# Nanobody mutations against a halobacterial DUF5615 protein

A tryptophan next to the C terminus is the landmark of this site on the target, a DUF5615 domain-containing protein from Halobacteria. The site also includes a short strand and a leucine at the end of a helix.

Target sequence: MEYRVLVDENTSPRVAETLRGKGITAEHVHGVLSQGADDDSIATFARTNGYVVLTHDADFLDMEVRDDVPVFYYADDTMDTYAIADRVAAVIELVPDPTDLPPVVNVNEWE

Starting nanobody (VHH): EVQLVESGGGLVQPGGSLRLSCAASGFTFSKYFMSWVRQAPGKGLEWIGVIAPGGNTLYNPSLKSLVTISRDNSKNTLYLQMNSLRAEDTATYYCARVGEVVFLGSVYGLDIWGQGTTVTVSS

The predicted pose of the binder on its target:
């Protein structure tokens, strides 16, 4: 299986572009869902289409909202777009099969 | 009981090499991410790296050239190979299990720890 990354609305679309430049399938929510889509709609789309959600939104860590969708999470909203993409790529190299990915991976605590 | 036991520490001369082992028991070792952490005397904890169930690794960039983490799932054993050791590598080295949430580059989220094994690098 290969990764599909869905970048949420609170994260720059440039992160999705950077991931695609690294050969990783990625979309931003505004490219695939109506503006104003709620977390339930994002989770349903991600689950249906086999996406891992990249989010800054801690509400997405709630089991009821997430509903078994795996998450790349970052808490630091000052992270550079290239840094976010690099850390996601590092996790993908660590866990090449997305079915082996832990439910939540925090990507912002480097160094 | 869930347990991690490190071994292989001791005195080594600068430039030397050492391999540490960590024997795991009481859980399904092959399903867990595992980590090595060290603590130099009087210093804080320093994350060394993590190894996935499938054997892929990610390292602290400042230590990447000095260490190799490996595992043998059939023996429930985690390894840390250290090369070109320096005096500043003197520390207690801990084996740790990663819990449900993986935190890259951090000791946060490590839920089970060994007692540690001491490595002293000295002339």
């Amino acid at each position: 299986m290969e990764y599909r990354v869905l970048v949420d609305e609170n994260t720059s679309p440039r992160v999705a572009e950077t991931l695609r430049g690294k050969g990783i399938t990625a979309e931003h929510v505004h490219g695939v869902l109506s503006q104003g889509a709620d977390d339930d709609s994002i989770a349903t789309f991600a689950r249906t289409n086999g996406y891992v959600v990249l989010t800054h939104d801690a509400d997405f860590l709630d089991m009821e909202v997430r509903d078994d969708v795996p998450v790349f999470y970052y808490a630091d909203d000052t992270m550079d777009t290239y840094a976010i993409a690099d850390r996601v790529a590092a996790v993908i190299e660590l866990v090449p099969d997305p079915t082996d990915l832990p439910p939540v991976v925090n990507v912002n605590e480097w160094e | 009981e869930v347990q991690l036991v490190e071994s292989g520490g001791g005195l080594v001369q600068p430039g030397g090499s050492l391999r540490l082992s960590c024997a795991a028991s009481g859980f399904t070792f092959s399903k867990y991410f595992m980590s090595w952490v060290r603590q130099a005397p009087g210093k804080g904890l320093e994350w060394i790296g993590v190894i996935a169930p499938g054997g892929n690794t990610l390292y602290n960039p400042s230590l990447k050239s000095l260490v190799t983490i490996s595992r043998d799932n059939s023996k429930n054993t985690l390894y840390l190979q250290m090369n070109s050791l320096r005096a500043e590598d003197t520390a207690t080295y801990y084996c740790a299990r990663v819990g449900e949430v993986v935190f890259l580059g951090s000791v946060y989220g490590l839920d089970i720890w060994g007692q540690g094994t001491t490595v002293t690098v000295s002339s």

All structures and binding changes here are computed predictions, not experimental observations. Numbering is sequential along each chain, with no antibody scheme.

Initially, the nanobody's CDR1 and CDR2 gather around target Leu94, CDR3 pairs with the target strand from Val104 to Asn106, and Trp47, Leu58 and Pro61 meet target Trp110. Each candidate is built on and compared with the current lead, beginning with this design.

## Alanine 52 to phenylalanine, valine 101 to methionine

Binder Ala52 touches target Leu94, and binder Val101 touches target Val104. The pair is predicted to be strongly deleterious. No reliable pose emerges, though either larger side chain might crowd the interface.

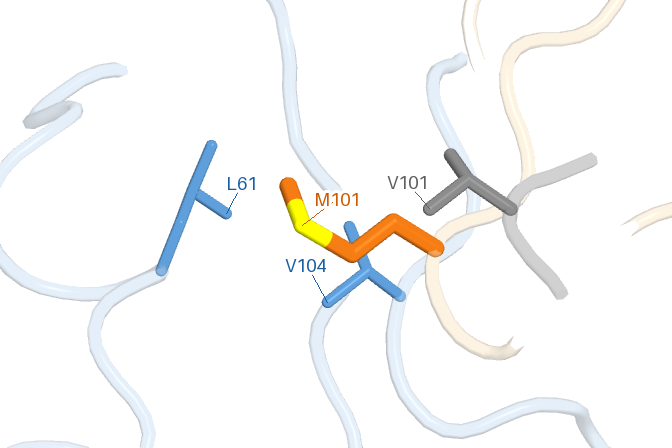
Valine 101 to methionine near target Leu61 and Val104, with the old side chain gray, the new one orange and target residues blue. Throughout, dashed lines are the polar contacts of just the one model drawn; some don't hold up in repeat predictions, and the text doesn't count them.

## Phenylalanine 33 to lysine, glycine 105 to arginine

In CDR1, Phe33 covers target Leu94, Val95 and Pro102, while CDR3's Gly105 grazes the target's tail. The prediction is strongly deleterious, with no dependable pose. A charge on that nonpolar patch is a plausible cause, but neither mutation is isolated.

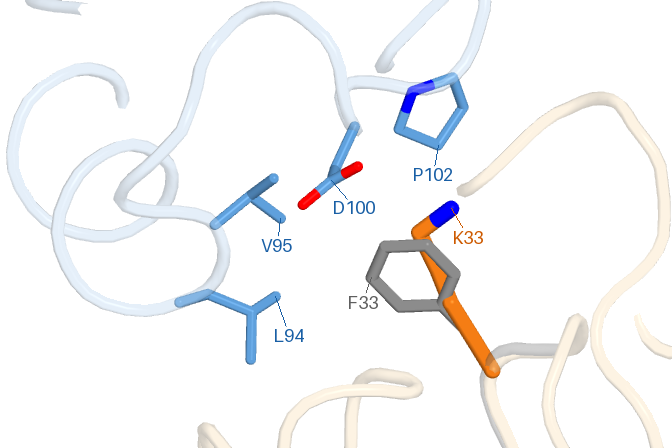
Phenylalanine 33 to lysine, overlaid on the earlier pose, near target Leu94, Val95 and Pro102.

## Phenylalanine 33 to tryptophan, tyrosine 59 to arginine

The same phenylalanine changes alongside CDR2's Tyr59, which only brushes target Trp110. This candidate is predicted to be deleterious. Its placement is uncertain; tryptophan may be too bulky, or the arginine may be responsible.

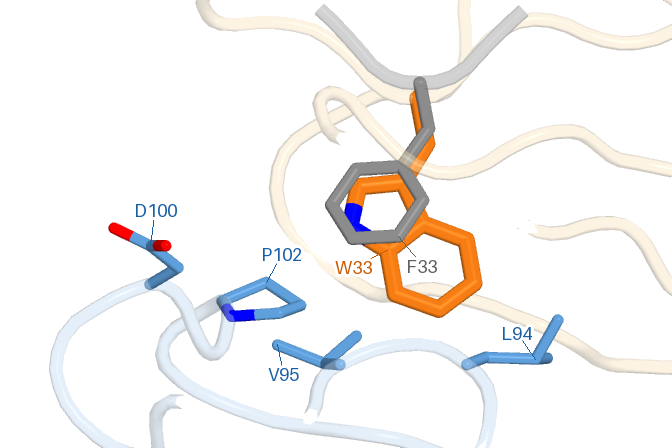
Phenylalanine 33 to tryptophan near target Leu94, Val95 and Pro102.

## Asparagine 56 to tryptophan

Asn56 in CDR2 rests on target Leu94 and hydrogen bonds to the target backbone at Glu93 and Leu94. Tryptophan here is predicted to be strongly deleterious, leaving no trustworthy pose. A large ring probably cannot reproduce the small amide's bonding geometry.

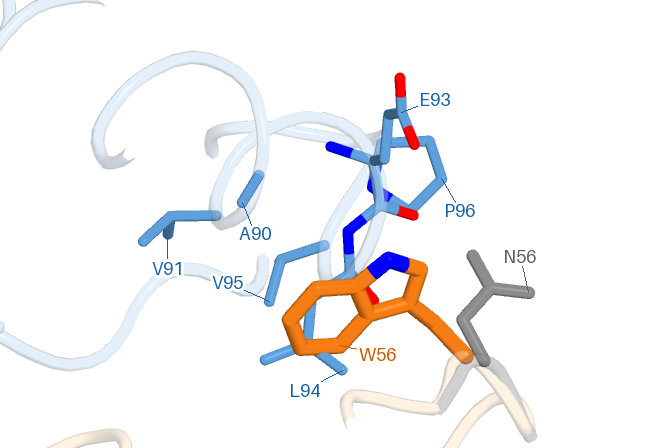
Asparagine 56 to tryptophan, overlaid on the earlier pose, near target Glu93, Leu94 and Pro96.

## Asparagine 56 to leucine

Leucine replaces the same backbone-bonding amide with a nonpolar group of similar size. The predicted effect is deleterious. The pose is again unresolved, but the result suggests that hydrogen bonding matters here as well as size.

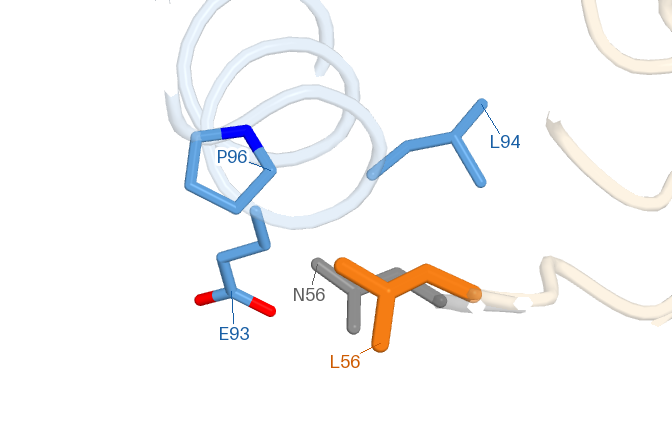
Asparagine 56 to leucine near target Glu93, Leu94 and Pro96.

## Leucine 104 to histidine, serine 106 to arginine

In CDR3, Leu104 contacts target Val91 and pairs backbones with target Asn106, while Ser106 skims target Glu109. Together the mutations are predicted to be strongly deleterious. Without a credible pose, lost nonpolar packing is only a possible explanation.

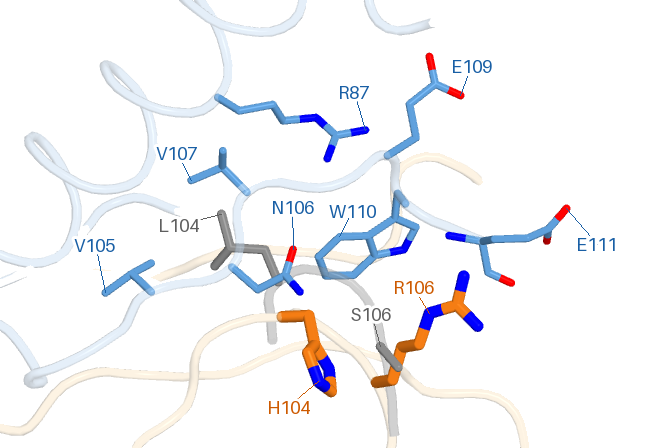
Leucine 104 to histidine and serine 106 to arginine near target Asn106, Glu109 and Trp110.

## Valine 102 to leucine, phenylalanine 103 to tyrosine

Binder Val102 sits against target Pro102 and Val105, its backbone bonded to the target strand. Binder Phe103 lies on target Asn106. This pair is predicted to be strongly beneficial and becomes the current lead.

Both positions keep their partners. Binder Glu100 gains a backbone bond to target Val104, although binder Asn56 loses its bond to target Leu94. Leucine may fill the nonpolar space better, and tyrosine's hydroxyl may suit its polar surroundings, but their contributions cannot be separated.

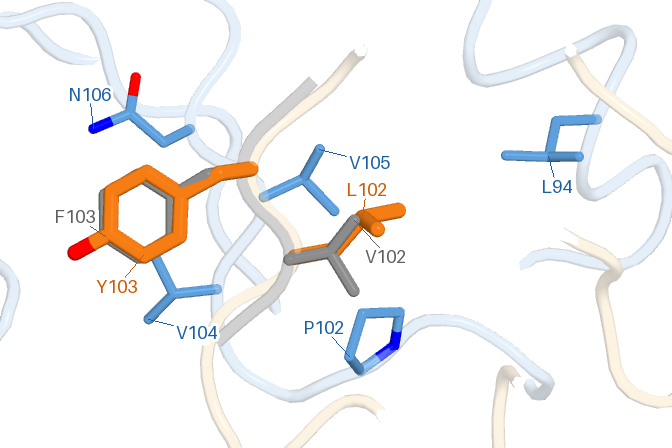
Valine 102 to leucine and phenylalanine 103 to tyrosine near target Pro102, Val105 and Asn106.

## Glutamate 100 to tyrosine

CDR3's Glu100 holds target Val104 through its backbone. Tyrosine is predicted to be neutral and is not kept. It retains that bond, contacts target Pro103 and Val104, and hydrogen bonds to target Arg66 and the Leu61 backbone. Losses may offset these gains: binder Val50 leaves target Leu94, and binder Leu104 loses its strand bond.

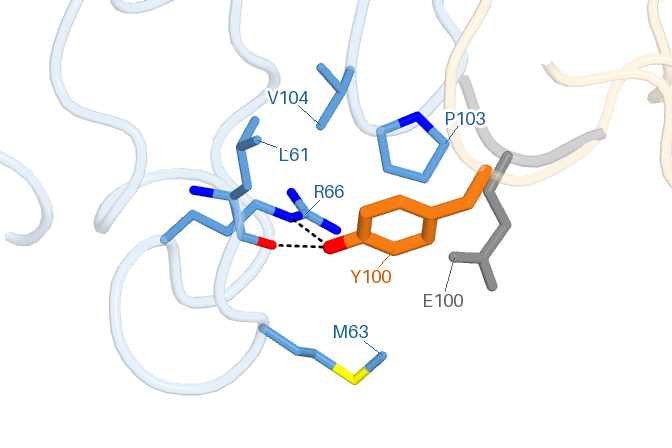
Glutamate 100 to tyrosine near target Leu61, Arg66, Pro103 and Val104.

## Asparagine 56 to methionine, leucine 102 to tyrosine

Binder Asn56 now bonds to target Glu93 and touches Leu94 and Pro96, while binder Leu102 meets target Pro102 and Val105. Changing both is predicted to be strongly deleterious.

Methionine keeps only the Leu94 contact. Tyrosine preserves strand pairing but trades target Pro102 for Leu94. The missing hydrogen bond or altered packing probably outweighs new CDR3 contacts with target Trp110.

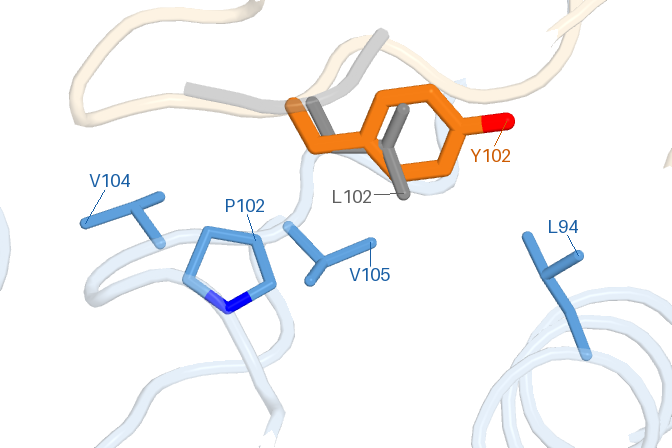
Leucine 102 to tyrosine near target Leu94, Pro102 and Val105.

## Glycine 105 to leucine, serine 106 to asparagine

In the current lead, Gly105 pairs backbones with target Glu111, which binder Ser106 also touches. The prediction is beneficial, and both mutations carry forward.

Binder Leu105 settles on target Trp110, and the binder's new Asn106 bonds to the backbone of target Glu109. Binder Leu104 also reaches Trp110, giving up target Val91 and its strand bond. In CDR2, Pro53 gains target Asp100 while Val50 loses target Leu94. Leucines covering the broad indole ring could explain the gain, as could the new hydrogen bond.

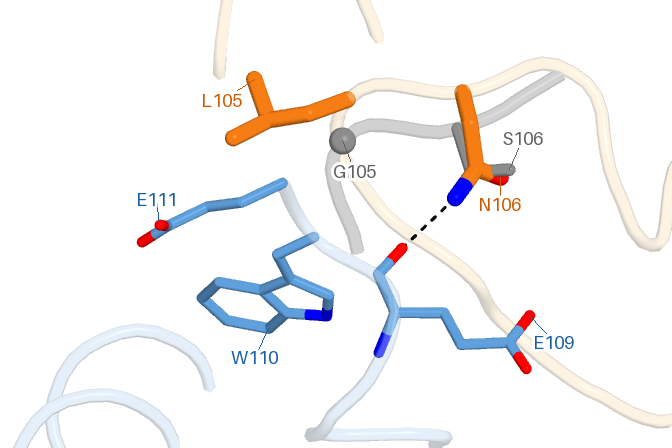
Glycine 105 to leucine and serine 106 to asparagine near target Glu109, Trp110 and Glu111.

## Proline 53 to tyrosine, tyrosine 103 to glutamine

Binder Pro53 leans on target Asp100, and binder Tyr103 on target Asn106. A deleterious effect is predicted. Each replacement adds a hydrogen bond to its partner, but binder Phe33 loses target Leu94, and binder Asn56 switches its bond from target Glu93 to Leu94. New bonds that compete with water may not repay disturbed packing.

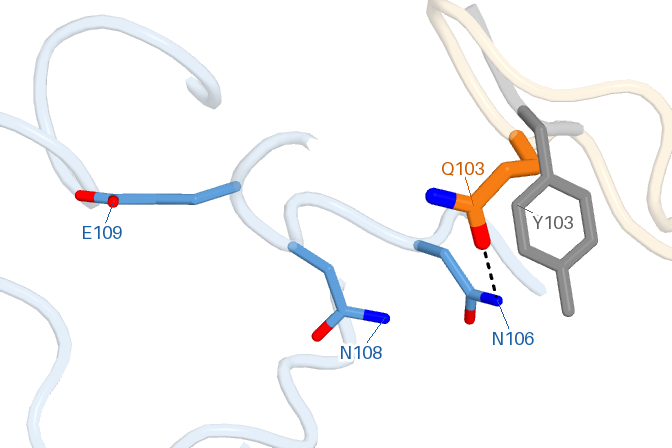
Tyrosine 103 to glutamine near target Asn106, Asn108 and Glu109.

## Phenylalanine 33 to lysine, tyrosine 103 to threonine

These mutations remove the binder's rings from the target's Leu94 patch and Asn106, respectively. The candidate is predicted to be strongly deleterious and cannot be placed reliably. Burying lysine is again suspect, though the shorter threonine may contribute.

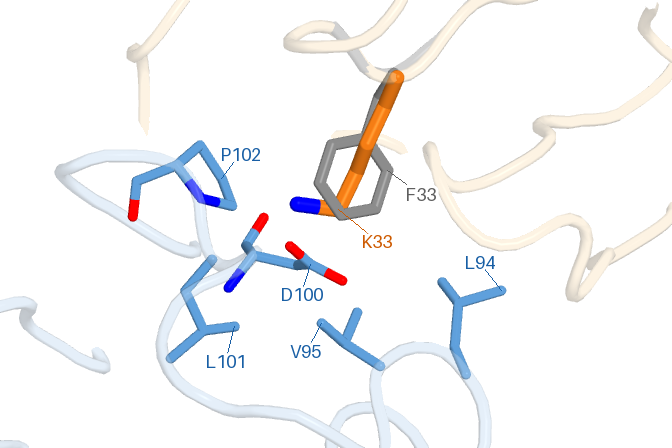
Phenylalanine 33 to lysine, overlaid on the earlier pose, near target Leu94, Val95 and Pro102.

## Proline 53 to glutamate, glycine 54 to histidine

Binder Pro53 contacts target Asp100, which neighboring Gly54 hardly reaches. The combination is predicted to be deleterious. Histidine hydrogen bonds to that aspartate, but glutamate brings a like charge close, so repulsion may dominate.

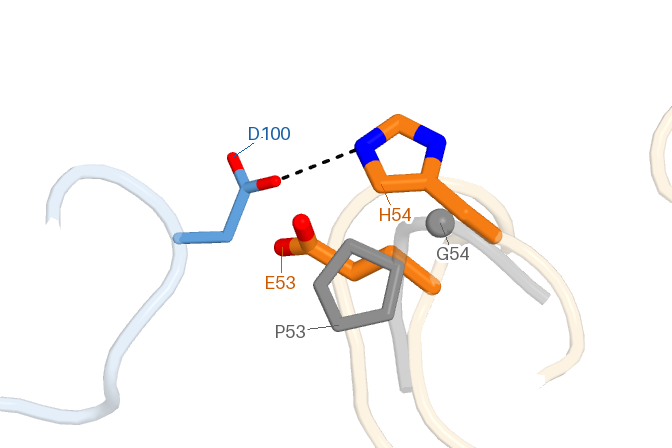
Proline 53 to glutamate and glycine 54 to histidine near target Asp100.

## Phenylalanine 33 to leucine

Binder Phe33 still covers target Leu94, Val95 and Pro102. Leucine is predicted to be beneficial and joins the current lead. It keeps those contacts, while binder Val50 regains target Leu94 and binder Asn56 picks up target Pro96. A smaller nonpolar side chain may let CDR2 settle closer.

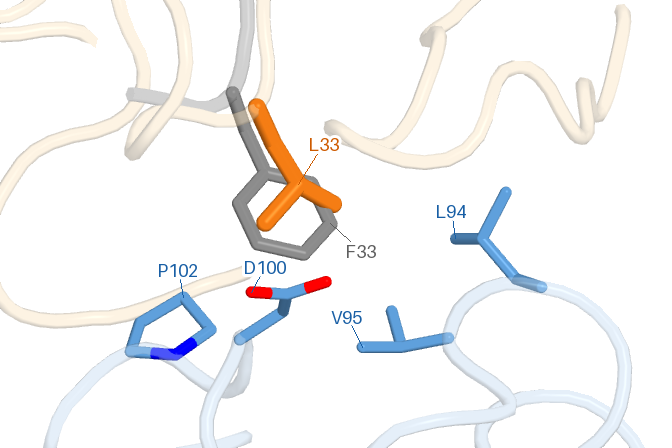
Phenylalanine 33 to leucine near target Leu94, Val95 and Pro102.

## Threonine 57 to glutamine

CDR2's Thr57 makes only glancing contact with target Leu94. The mutation is predicted to be neutral, so threonine stays. Glutamine is just as peripheral, which probably explains the indifference.

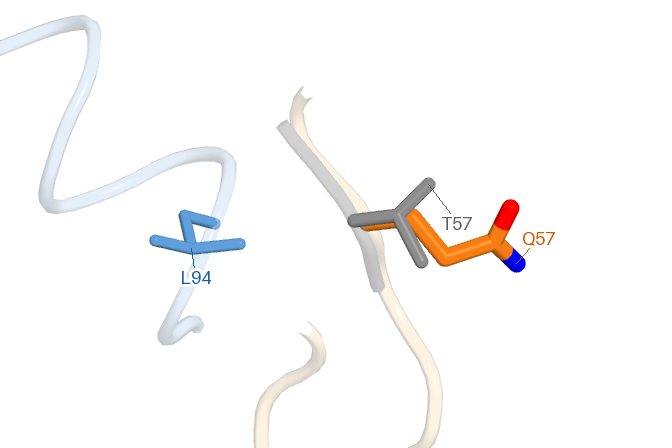
Threonine 57 to glutamine near target Leu94.

## Glutamate 100 to aspartate, leucine 105 to phenylalanine

Binder Glu100 pairs backbones with target Val104, and binder Leu105 rests on target Trp110. The prediction is neutral, and neither mutation is kept. Both interactions survive, with aspartate also touching target Pro103. Similar chemistry apparently does the same job.

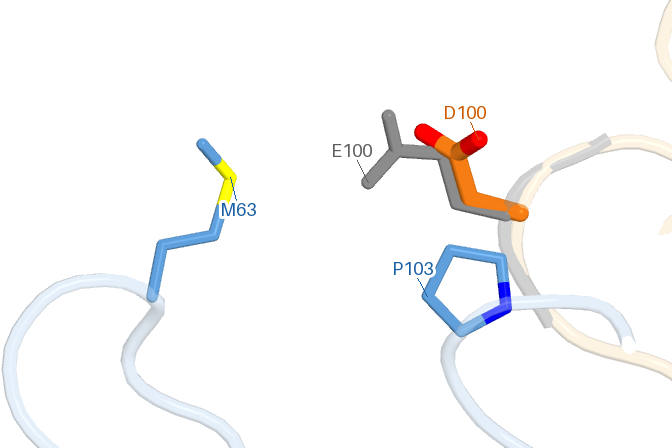
Glutamate 100 to aspartate near target Met63 and Pro103.

## Leucine 104 to isoleucine

Binder Leu104 also lies against target Trp110. Its isomer is predicted to be neutral, leaving the current lead unchanged. Isoleucine keeps that nonpolar contact, which seems sufficient despite some reshuffling around target Leu94 and Pro96.

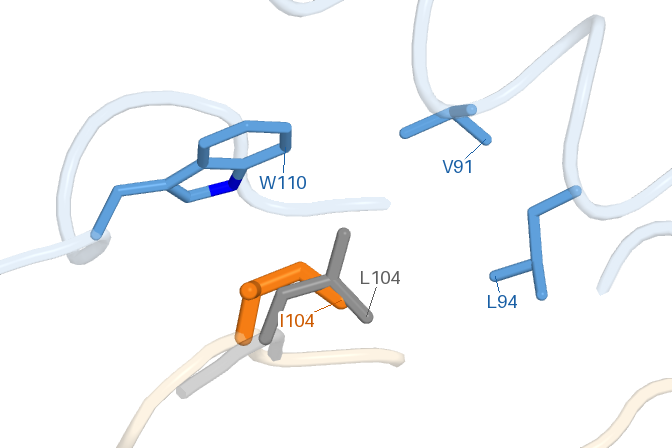
Leucine 104 to isoleucine near target Val91, Leu94 and Trp110.

## Asparagine 56 to phenylalanine, leucine 102 to isoleucine

Binder Asn56 bonds to the backbone of target Glu93, while binder Leu102 grips the target strand. This pair is predicted to be strongly deleterious, with no convincing pose. Losing the amide fits the earlier results, although isoleucine's branching may also cost something.

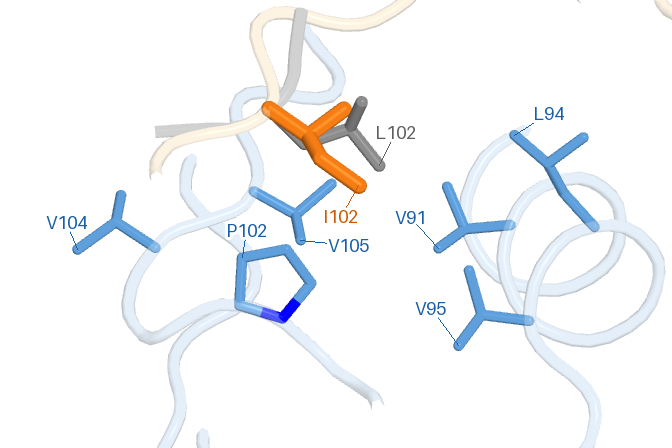
Leucine 102 to isoleucine near target Pro102, Val104 and Val105.

## What the predictions favor

The best design combines phenylalanine 33 to leucine, valine 102 to leucine, phenylalanine 103 to tyrosine, glycine 105 to leucine and serine 106 to asparagine. Its interface is confidently modelled, and its predicted binding is far better than the start's.

Final sequence: EVQLVESGGGLVQPGGSLRLSCAASGFTFSKYLMSWVRQAPGKGLEWIGVIAPGGNTLYNPSLKSLVTISRDNSKNTLYLQMNSLRAEDTATYYCARVGEVLYLLNVYGLDIWGQGTTVTVSS

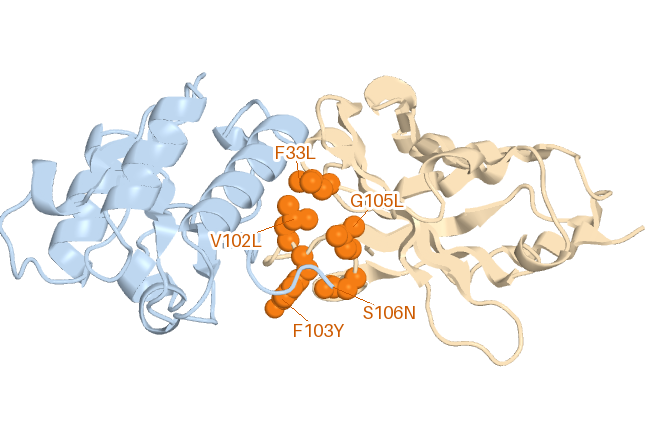
The final complex, with the target pale blue, the binder pale orange and side chains that differ from the start as orange spheres.

The predictions favor medium-sized nonpolar side chains around a paired backbone. Binder Leu33 covers the target's Leu94 patch, while binder positions 100 and 102 pair with the target strand. Binder Leu102 and Tyr103 are favored together along that strand. Binder positions 104 and 105 suit nonpolar residues against target Trp110, with some freedom of shape. Small amides reach the target backbone: binder Asn56 at Glu93 and, with less direct support, binder Asn106 at Glu109.

The clearest thing to avoid is a nonpolar or aromatic replacement for binder Asn56. Paired mutations also caution against lysine or tryptophan at binder position 33, extra bulk at 52 and 101, and negative charge beside target Asp100. Added hydrogen bonds do not ensure better predicted binding when existing contacts are lost.